Student: The target is a recombinase family protein from Francisella noatunensis, possibly just one domain of it.

Target sequence: MSQRIGYIRVSSKNQNLDRQLEVMQKYNVEKLFQEKISARDTNREQLKELLKYTREKDVVYVESYSRLARSTADLLSLLDQFNKKGFGLCIR

Starting binder: QPLDFDARELNPVAREESGTGVFFFLFPGRDGETYVARVRRRPDSPLPPDDIDAWRVRVYRKSTAEEVPITPATRDLLVRAALAQ

Co-folded model of the target and the binder:
């Protein structure tokens, strides 16, 4: 059974959280992974957990691809991983 | 040399939910490299979204993340692939 999965990423100030939550509500996201990024923590632990959780034909929703990746190389690598696992990515 | 690939091997890997903003394709080239195409609606274009000229295409080599040049024919092919989604 396919599932709608969300990923949100906020800085410690949480100023962009409302836009990301609006996307998750609009698309009826069923499972949400939320990353908090601080000056001390650059680890993407929740993204790693999302990649382990997501199954073939699941769809991952993000508000923009800048939430997934900070560089073109990072984005291309993530898109390849999504493709190899057979799950979809929907970007607002 | 122009990018050489089989259009039947285009694999849609990401899109905007609205279906009108951006599409990503992942595909092998005949040179053995993997490529990603981003087909994106031109910002502020007056053209309707079914017009092939309303879109911009960029292609990247996955291994280097460098943009690669494409011919107008390849550009048009990638836009048509996106619109057929």
């Amino acid at each position: 059974m396919s599932q709608r999965i969300g990923y949100i990423r906020v800085s410690s100030k949480n100023q962009n959280l409302d836009r990301q939550l609006e996307v998750m509500q609009k698309y009826n996201v069923e499972k949400l992974f939320q990353e908090k990024i601080s000056a001390r923590d650059t680890n993407r632990e929740q993204l790693k957990e999302l990649l382990k959780y997501t199954r073939e034909k699941d769809v991952v929703y993000v508000e923009s691809y800048s939430r997934l990746a900070r560089s073109t190389a990072d984005l291309l690598s993530l898109l390849d991983q999504f493709n190899k696992k057979g799950f979809g990515l929907c970007i607002r | 040399q122009p990018l050489d690939f089989d259009a039947r091997e285009l694999n849609p890997v990401a899109r905007e939910e609205s279906g009108t903003g951006v599409f990503f394709f992942l595909f092998p080239g005949r040179d053995g490299e993997t490529y990603v195409a981003r087909v994106r609606r031109r910002p502020d274009s007056p053209l309707p979204p079914d017009d092939i000229d309303a879109w911009r295409v960029r292609v990247y080599r996955k291994s280097t993340a460098e943009e690669v040049p494409i011919t107008p024919a390849t550009r048009d092919l990638l836009v048509r692939a996106a619109l057929a989604q």

Tutor: All structures and binding effects here are model predictions, so experiments might show something different.

Student: Glu16, on the binder's first strand, rests against the target's Ile91 and Arg92. E16D: keep or toss, binding-wise?

Tutor: Either, as predicted binding is unaffected, so the starting design remains the current lead. The shorter aspartate only grazes those residues, suggesting that glutamate's contacts add little.

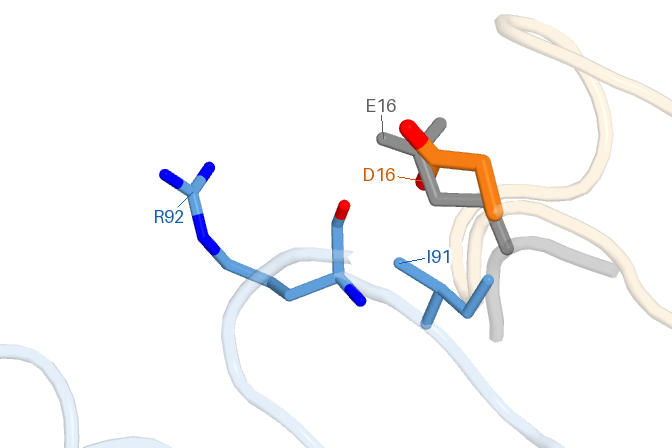
E16D beside the target's Ile91 and Arg92, with the old side chain gray, the new one orange and target residues blue. Here and below, any dashes link polar atoms that lie close in one sampled model; a bond that most other predictions lack is treated as absent in the text.

Student: E16M/K62R changes that glutamate and also the binder's loop residue Lys62, which forms a salt bridge with the target's Asp80. What's the verdict?

Tutor: Neutral. Predicted binding is unchanged, and neither substitution is kept. Met16 touches the target's Ile91, while Arg62 preserves the bridge, reaches Leu76 and hydrogen-bonds to Ser77. Either the new contacts matter little or the substitutions offset each other.

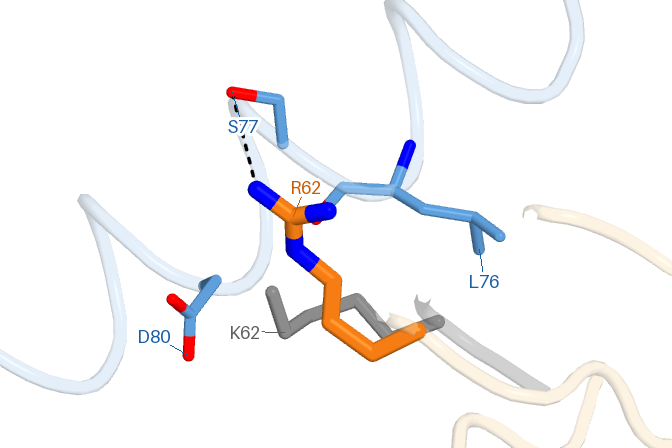
K62R with the target's Leu76, Ser77 and Asp80.

Student: The binder's loop residue Glu17 lies against the target's Tyr27 and Cys90 and shares a backbone hydrogen bond with Ile91. Is binding impaired by E17F?

Tutor: No, it's predicted to be preserved, and the current lead stands. The backbone bond survives, and the ring adds contacts with the target's Val23, Tyr61, Ile91 and Arg92. Touching more residues doesn't necessarily bring a gain.

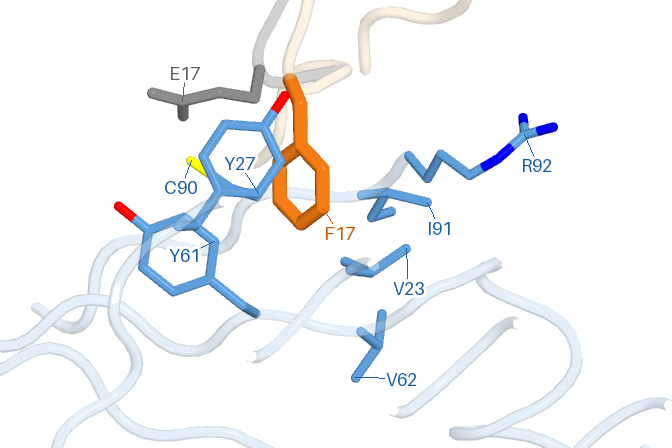
E17F among the target's Val23, Tyr27, Tyr61, Val62, Cys90, Ile91 and Arg92.

Student: Val13, on the binder's first strand, meets the target's Leu79 and Asn83. Phe24, on the second, nestles among Tyr65, Leu75, Leu79 and Ile91. Should I expect V13L/F24H to boost binding?

Tutor: No, expect a steep decline, so we discard it. The mutant can't be placed reliably on the target, leaving no new contacts to interpret. Polar histidine may suit that greasy patch poorly, or leucine may crowd its site, but we can't separate the two.

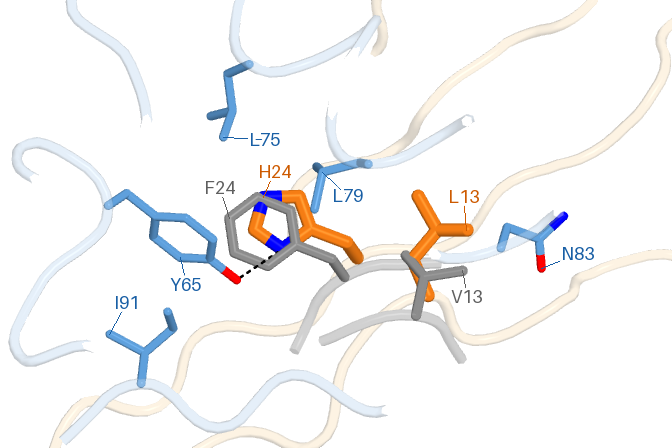
V13L/F24H with the target's Tyr65, Leu75, Leu79, Asn83 and Ile91.

Student: Back to the binder's Glu16, against the target's Ile91 and Arg92. Keep or toss E16S?

Tutor: Keep; predicted binding improves, making this the current lead. Serine hardly reaches either residue, but the same was true of aspartate, which brought no gain. The contacts don't explain the difference, though being both small and uncharged might help.

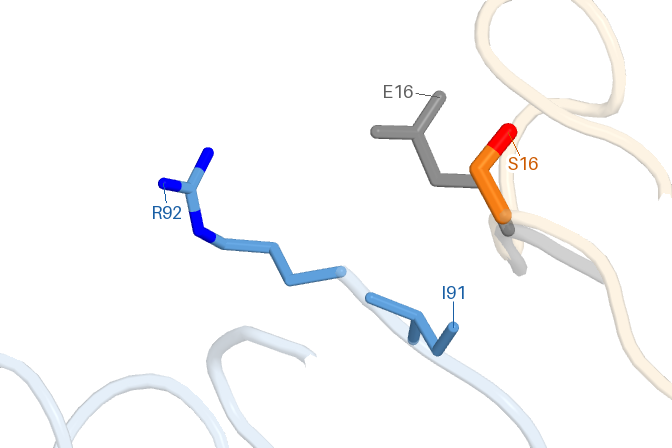
E16S next to the target's Ile91 and Arg92.

Student: What's the verdict on K62R alone, replacing the lysine that pairs with the target's Asp80?

Tutor: Neutral, with no change in predicted binding, so Lys62 stays. Arginine again holds the salt bridge and touches the target's Leu76 and Ser77. Either positive side chain seems an adequate partner for the aspartate.

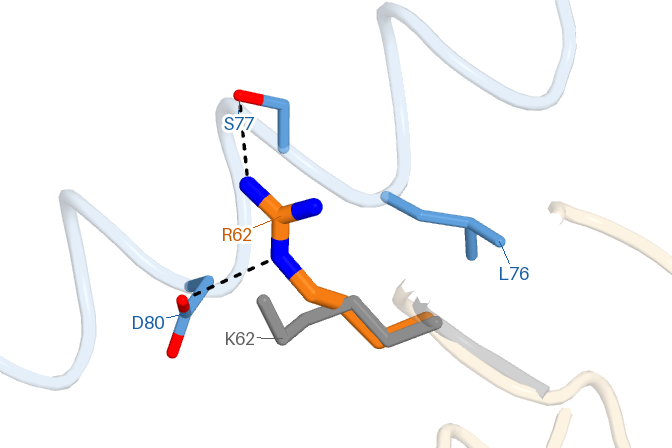
K62R near the target's Leu76, Ser77 and Asp80.

Student: In the current lead, Leu26 on the second strand leans on the target's Asp80. Is binding impaired by L26I?

Tutor: Not at all; it's predicted to be enhanced, and this becomes the current lead. Isoleucine touches both Asp80 and Asn83 on the target's helix. Leucine reached both in the starting design too, so a likelier reason is that isoleucine, branched close to the backbone, suits a strand better.

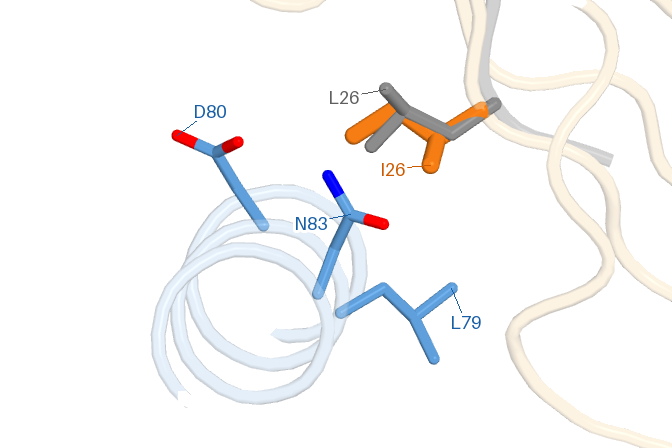
L26I with the target's Leu79, Asp80 and Asn83.

Student: The binder's Ala65 sits in a loop against the target's Thr72 and Ala73. Should I expect a boost from A65E?

Tutor: No, expect much weaker binding, so we retain alanine. Glutamate touches the target's Ala73 and Leu76 and loses Thr72. It probably pushes bulk and an unpaired charge against a largely nonpolar stretch of helix.

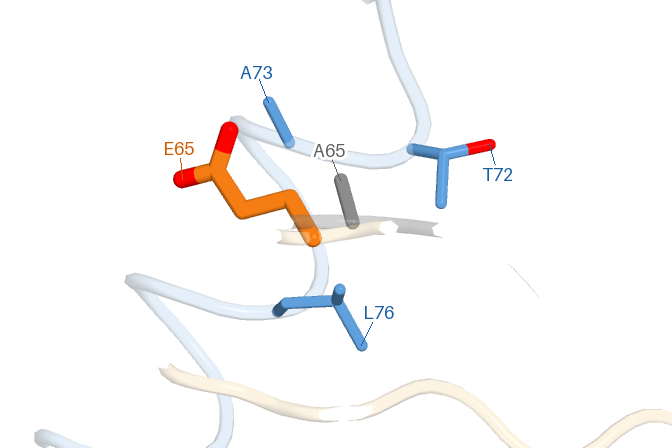
A65E beside the target's Thr72, Ala73 and Leu76.

Student: Arg15, on the binder's first strand, makes backbone hydrogen bonds with the target's Leu89 and Ile91. Its loop residue Asp50 has no lasting contact with the target. R15W/D50S: keep or toss?

Tutor: Keep; modelled binding improves, and the current lead takes both. Trp15 retains the backbone bonds and lies across the target's Val59, Gly88, Leu89 and Cys90, while Ser50 stays clear. The binder's Val13 also gains contact with Phe82 and a backbone bond to Leu89, and its Lys62 reaches Leu76. The broad ring plausibly steadies the paired strands, although this mutant can't divide the credit.

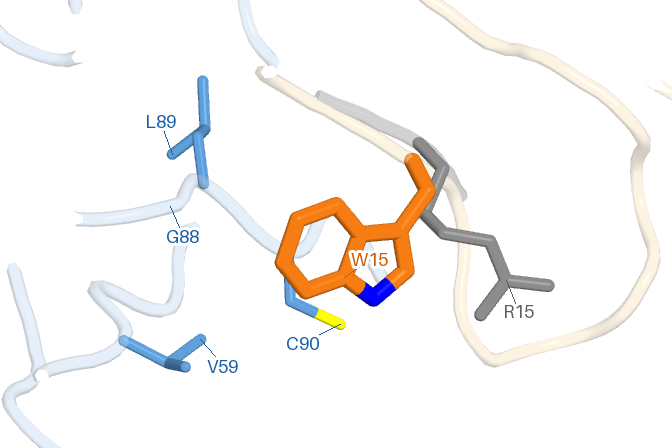
R15W with the target's Val59, Gly88, Leu89 and Cys90.

Student: Arg40, on the binder's third strand, only brushes the target's Tyr65. What's the verdict on R40K?

Tutor: Neutral. Binding is computed to be about the same, so Arg40 stays. Lysine is just as peripheral and carries the same charge, which probably leaves the target little to notice.

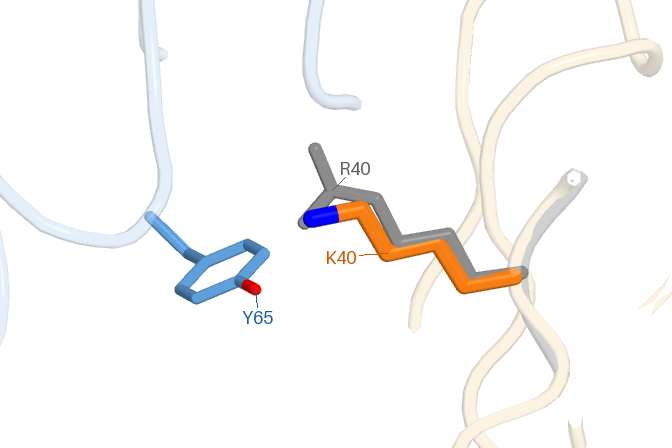
R40K near the target's Tyr65.

Student: The binder's Trp15 now covers the target's Val59, Gly88, Leu89 and Cys90. Is binding impaired by W15Y?

Tutor: Yes, impaired, according to the prediction, so we hold on to tryptophan. Tyrosine keeps the backbone bonds and contact with Leu89 and Cys90, but gives up Val59 and Gly88. The binder's Val13 also loses the target's Phe82. The smaller ring apparently can't span this surface.

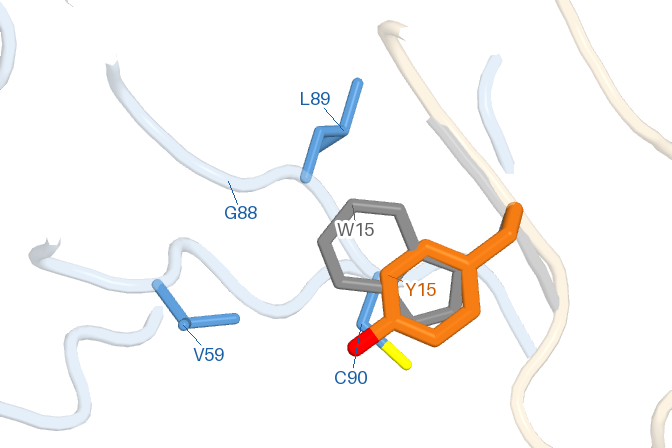
W15Y with the target's Val59, Gly88, Leu89 and Cys90.

Student: The binder's Glu17 touches the target's Tyr27 and Cys90, and its Ile26 touches Asp80 and Asn83. Should I expect E17D/I26L to boost binding?

Tutor: No, expect a decline, and the current lead is unchanged. Both positions keep their contacts, and Asp17 even adds a hydrogen bond to the target's Tyr27, but the binder's Val13 loses Phe82. Undoing the helpful L26I could account for the drop, so aspartate's own effect is unclear.

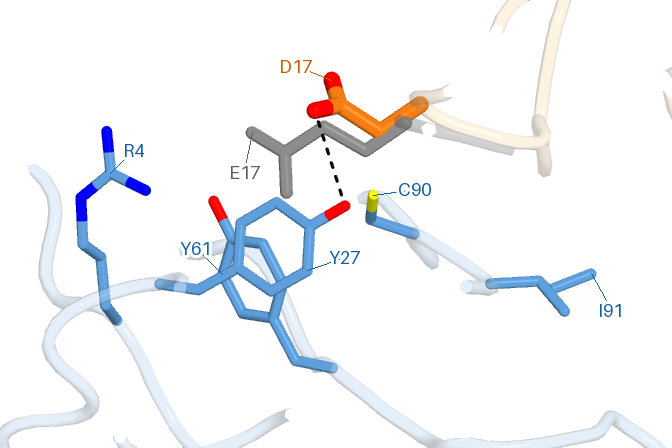
E17D with the target's Arg4, Tyr27, Tyr61, Cys90 and Ile91.

Student: The binder's loop residue Ser18 hydrogen-bonds to the backbone of the target's Arg92, and Arg38 on its third strand hydrogen-bonds to Tyr65. Keep or toss S18A/R38W?

Tutor: Toss; predicted binding worsens. Ala18 merely skims the target's Tyr27, and Trp38 rests on Tyr65 without the hydrogen bond. Losing those polar links is a plausible cause, though either substitution could be responsible.

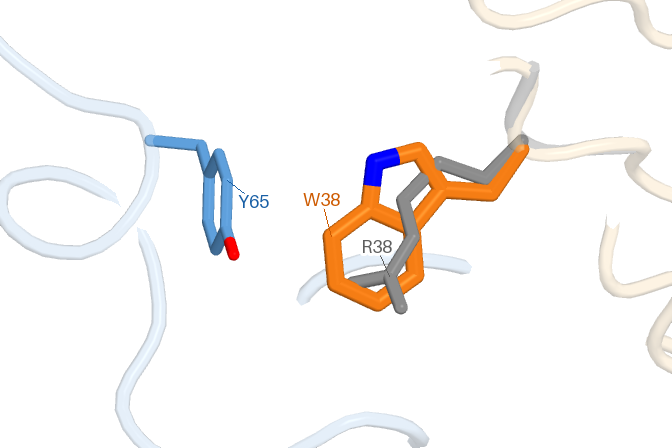
R38W beside the target's Tyr65.

Student: What's the verdict on W15L, replacing the ring that spans the target's Val59 and Gly88 through Cys90?

Tutor: Unfavourable, with weaker predicted binding, so Trp15 remains. Leucine keeps its backbone bonds but loses the close side-chain contacts. The binder's Val13 loses the target's Phe82 and its backbone bond to Leu89, and Glu17 loses Cys90. Taken with tyrosine, this suggests the site needs a broad surface as well as hydrophobicity.

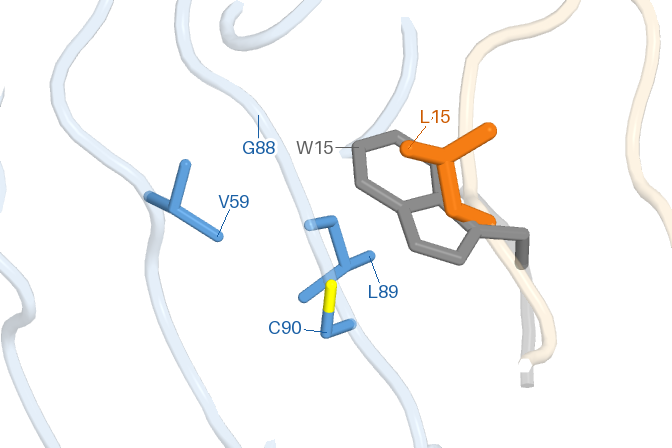
W15L with the target's Val59, Gly88, Leu89 and Cys90.

Student: Arg61, on the binder's fourth strand, makes only glancing contact with the target's Leu76. Is binding impaired by R61L?

Tutor: No, the prediction has it preserved, and we stay with the current lead. Leucine scarcely reaches Leu76 either, so the added hydrophobicity probably finds nothing to cover.

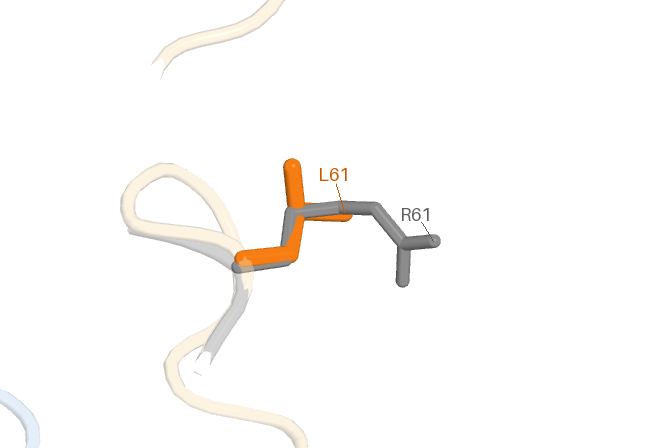
R61L, with no target residue close enough to be drawn.

Student: Pro46, in a binder loop, has no consistent contact with the target. Should I expect P46D to boost binding?

Tutor: No, expect no change, so Pro46 stays. Aspartate doesn't engage the target either, and the loop seems to tolerate the extra charge and flexibility.

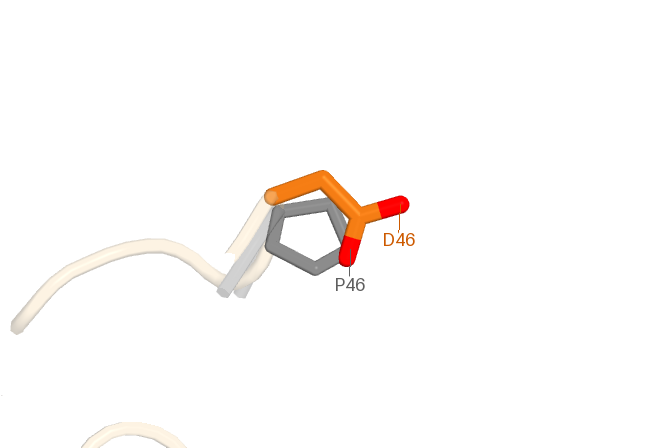
P46D, with no target residue near enough to appear.

Student: The binder's Val13 touches the target's Leu79, Phe82 and Asn83 and shares a backbone bond with Leu89. Its Ile26 meets Asp80 and Asn83. V13A/I26Q: keep or toss?

Tutor: Toss; predicted binding worsens sharply. Ala13 only grazes the target's Leu79 and Leu89, while Gln26 trades its nonpolar contacts for a hydrogen bond to Asp80. The binder's Lys62 loses Leu76, though its Val22 picks up Tyr65 and Ile91. Stripping branched hydrophobic side chains from the helix face likely costs more than the new contacts repay, but neither substitution is isolated.

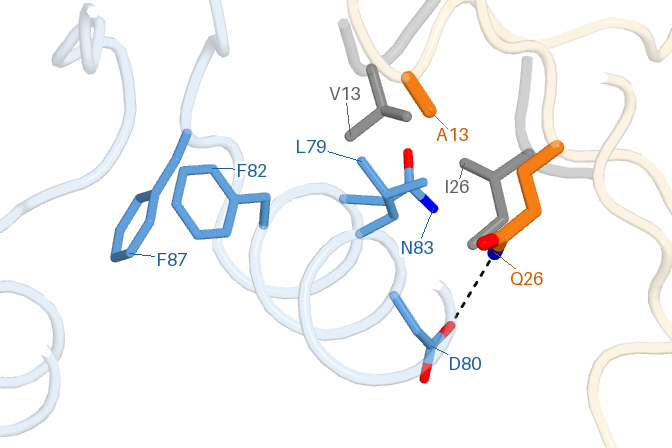
V13A/I26Q with the target's Leu79, Asp80, Phe82, Asn83 and Phe87.

Student: Which design comes out best overall?

Tutor: The one carrying R15W/E16S/L26I/D50S. It is predicted to bind far better than the starting design, with a confidently modelled interface.

Its sequence is: QPLDFDARELNPVAWSESGTGVFFFIFPGRDGETYVARVRRRPDSPLPPSDIDAWRVRVYRKSTAEEVPITPATRDLLVRAALAQ

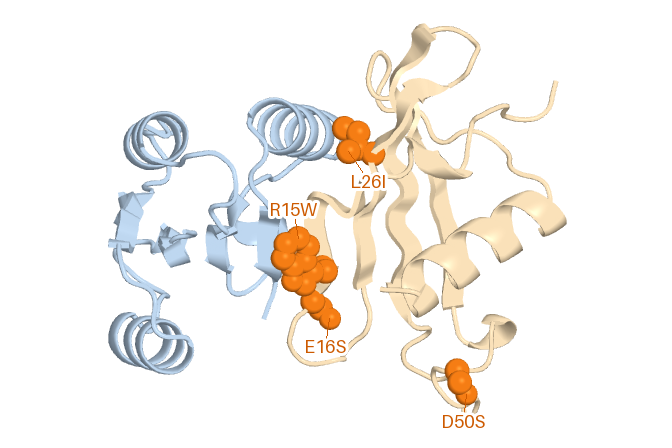
The final complex, with the target pale blue, the binder pale orange and the side chains that differ from the start as orange spheres.

Student: So what does this target want from a binder?

Tutor: The predictions favour pairing the binder's backbone at positions 13, 15 and 17 with the target's strand from Leu89 to Ile91. Tryptophan at 15 does better than tyrosine or leucine, and serine is preferred at 16. Position 17 accepts glutamate or phenylalanine.

Against the target's helical surface, they favour nonpolar binder residues: Val13 by Leu79 and Phe82, Phe24 in the patch around Leu75 and Leu79, Ile26 by Asp80 and Asn83, and a small Ala65 by Ala73. The binder's Val36 and Tyr60 also cover the target's Leu76, though neither is varied here.

The modelled polar links run from binder to target as follows: Asn11 to Asn83, Ser18 to the Arg92 backbone, Arg38 to Tyr65, and lysine or arginine at 62 to Asp80. The substitutions at binder positions 40, 46 and 61 make little predicted difference.

The predictions argue against shrinking Trp15 or placing glutamate at 65. On the less direct evidence of double mutants, also avoid resizing Val13, making 24 or 26 polar, or giving up the hydrogen bonds at 18 and 38.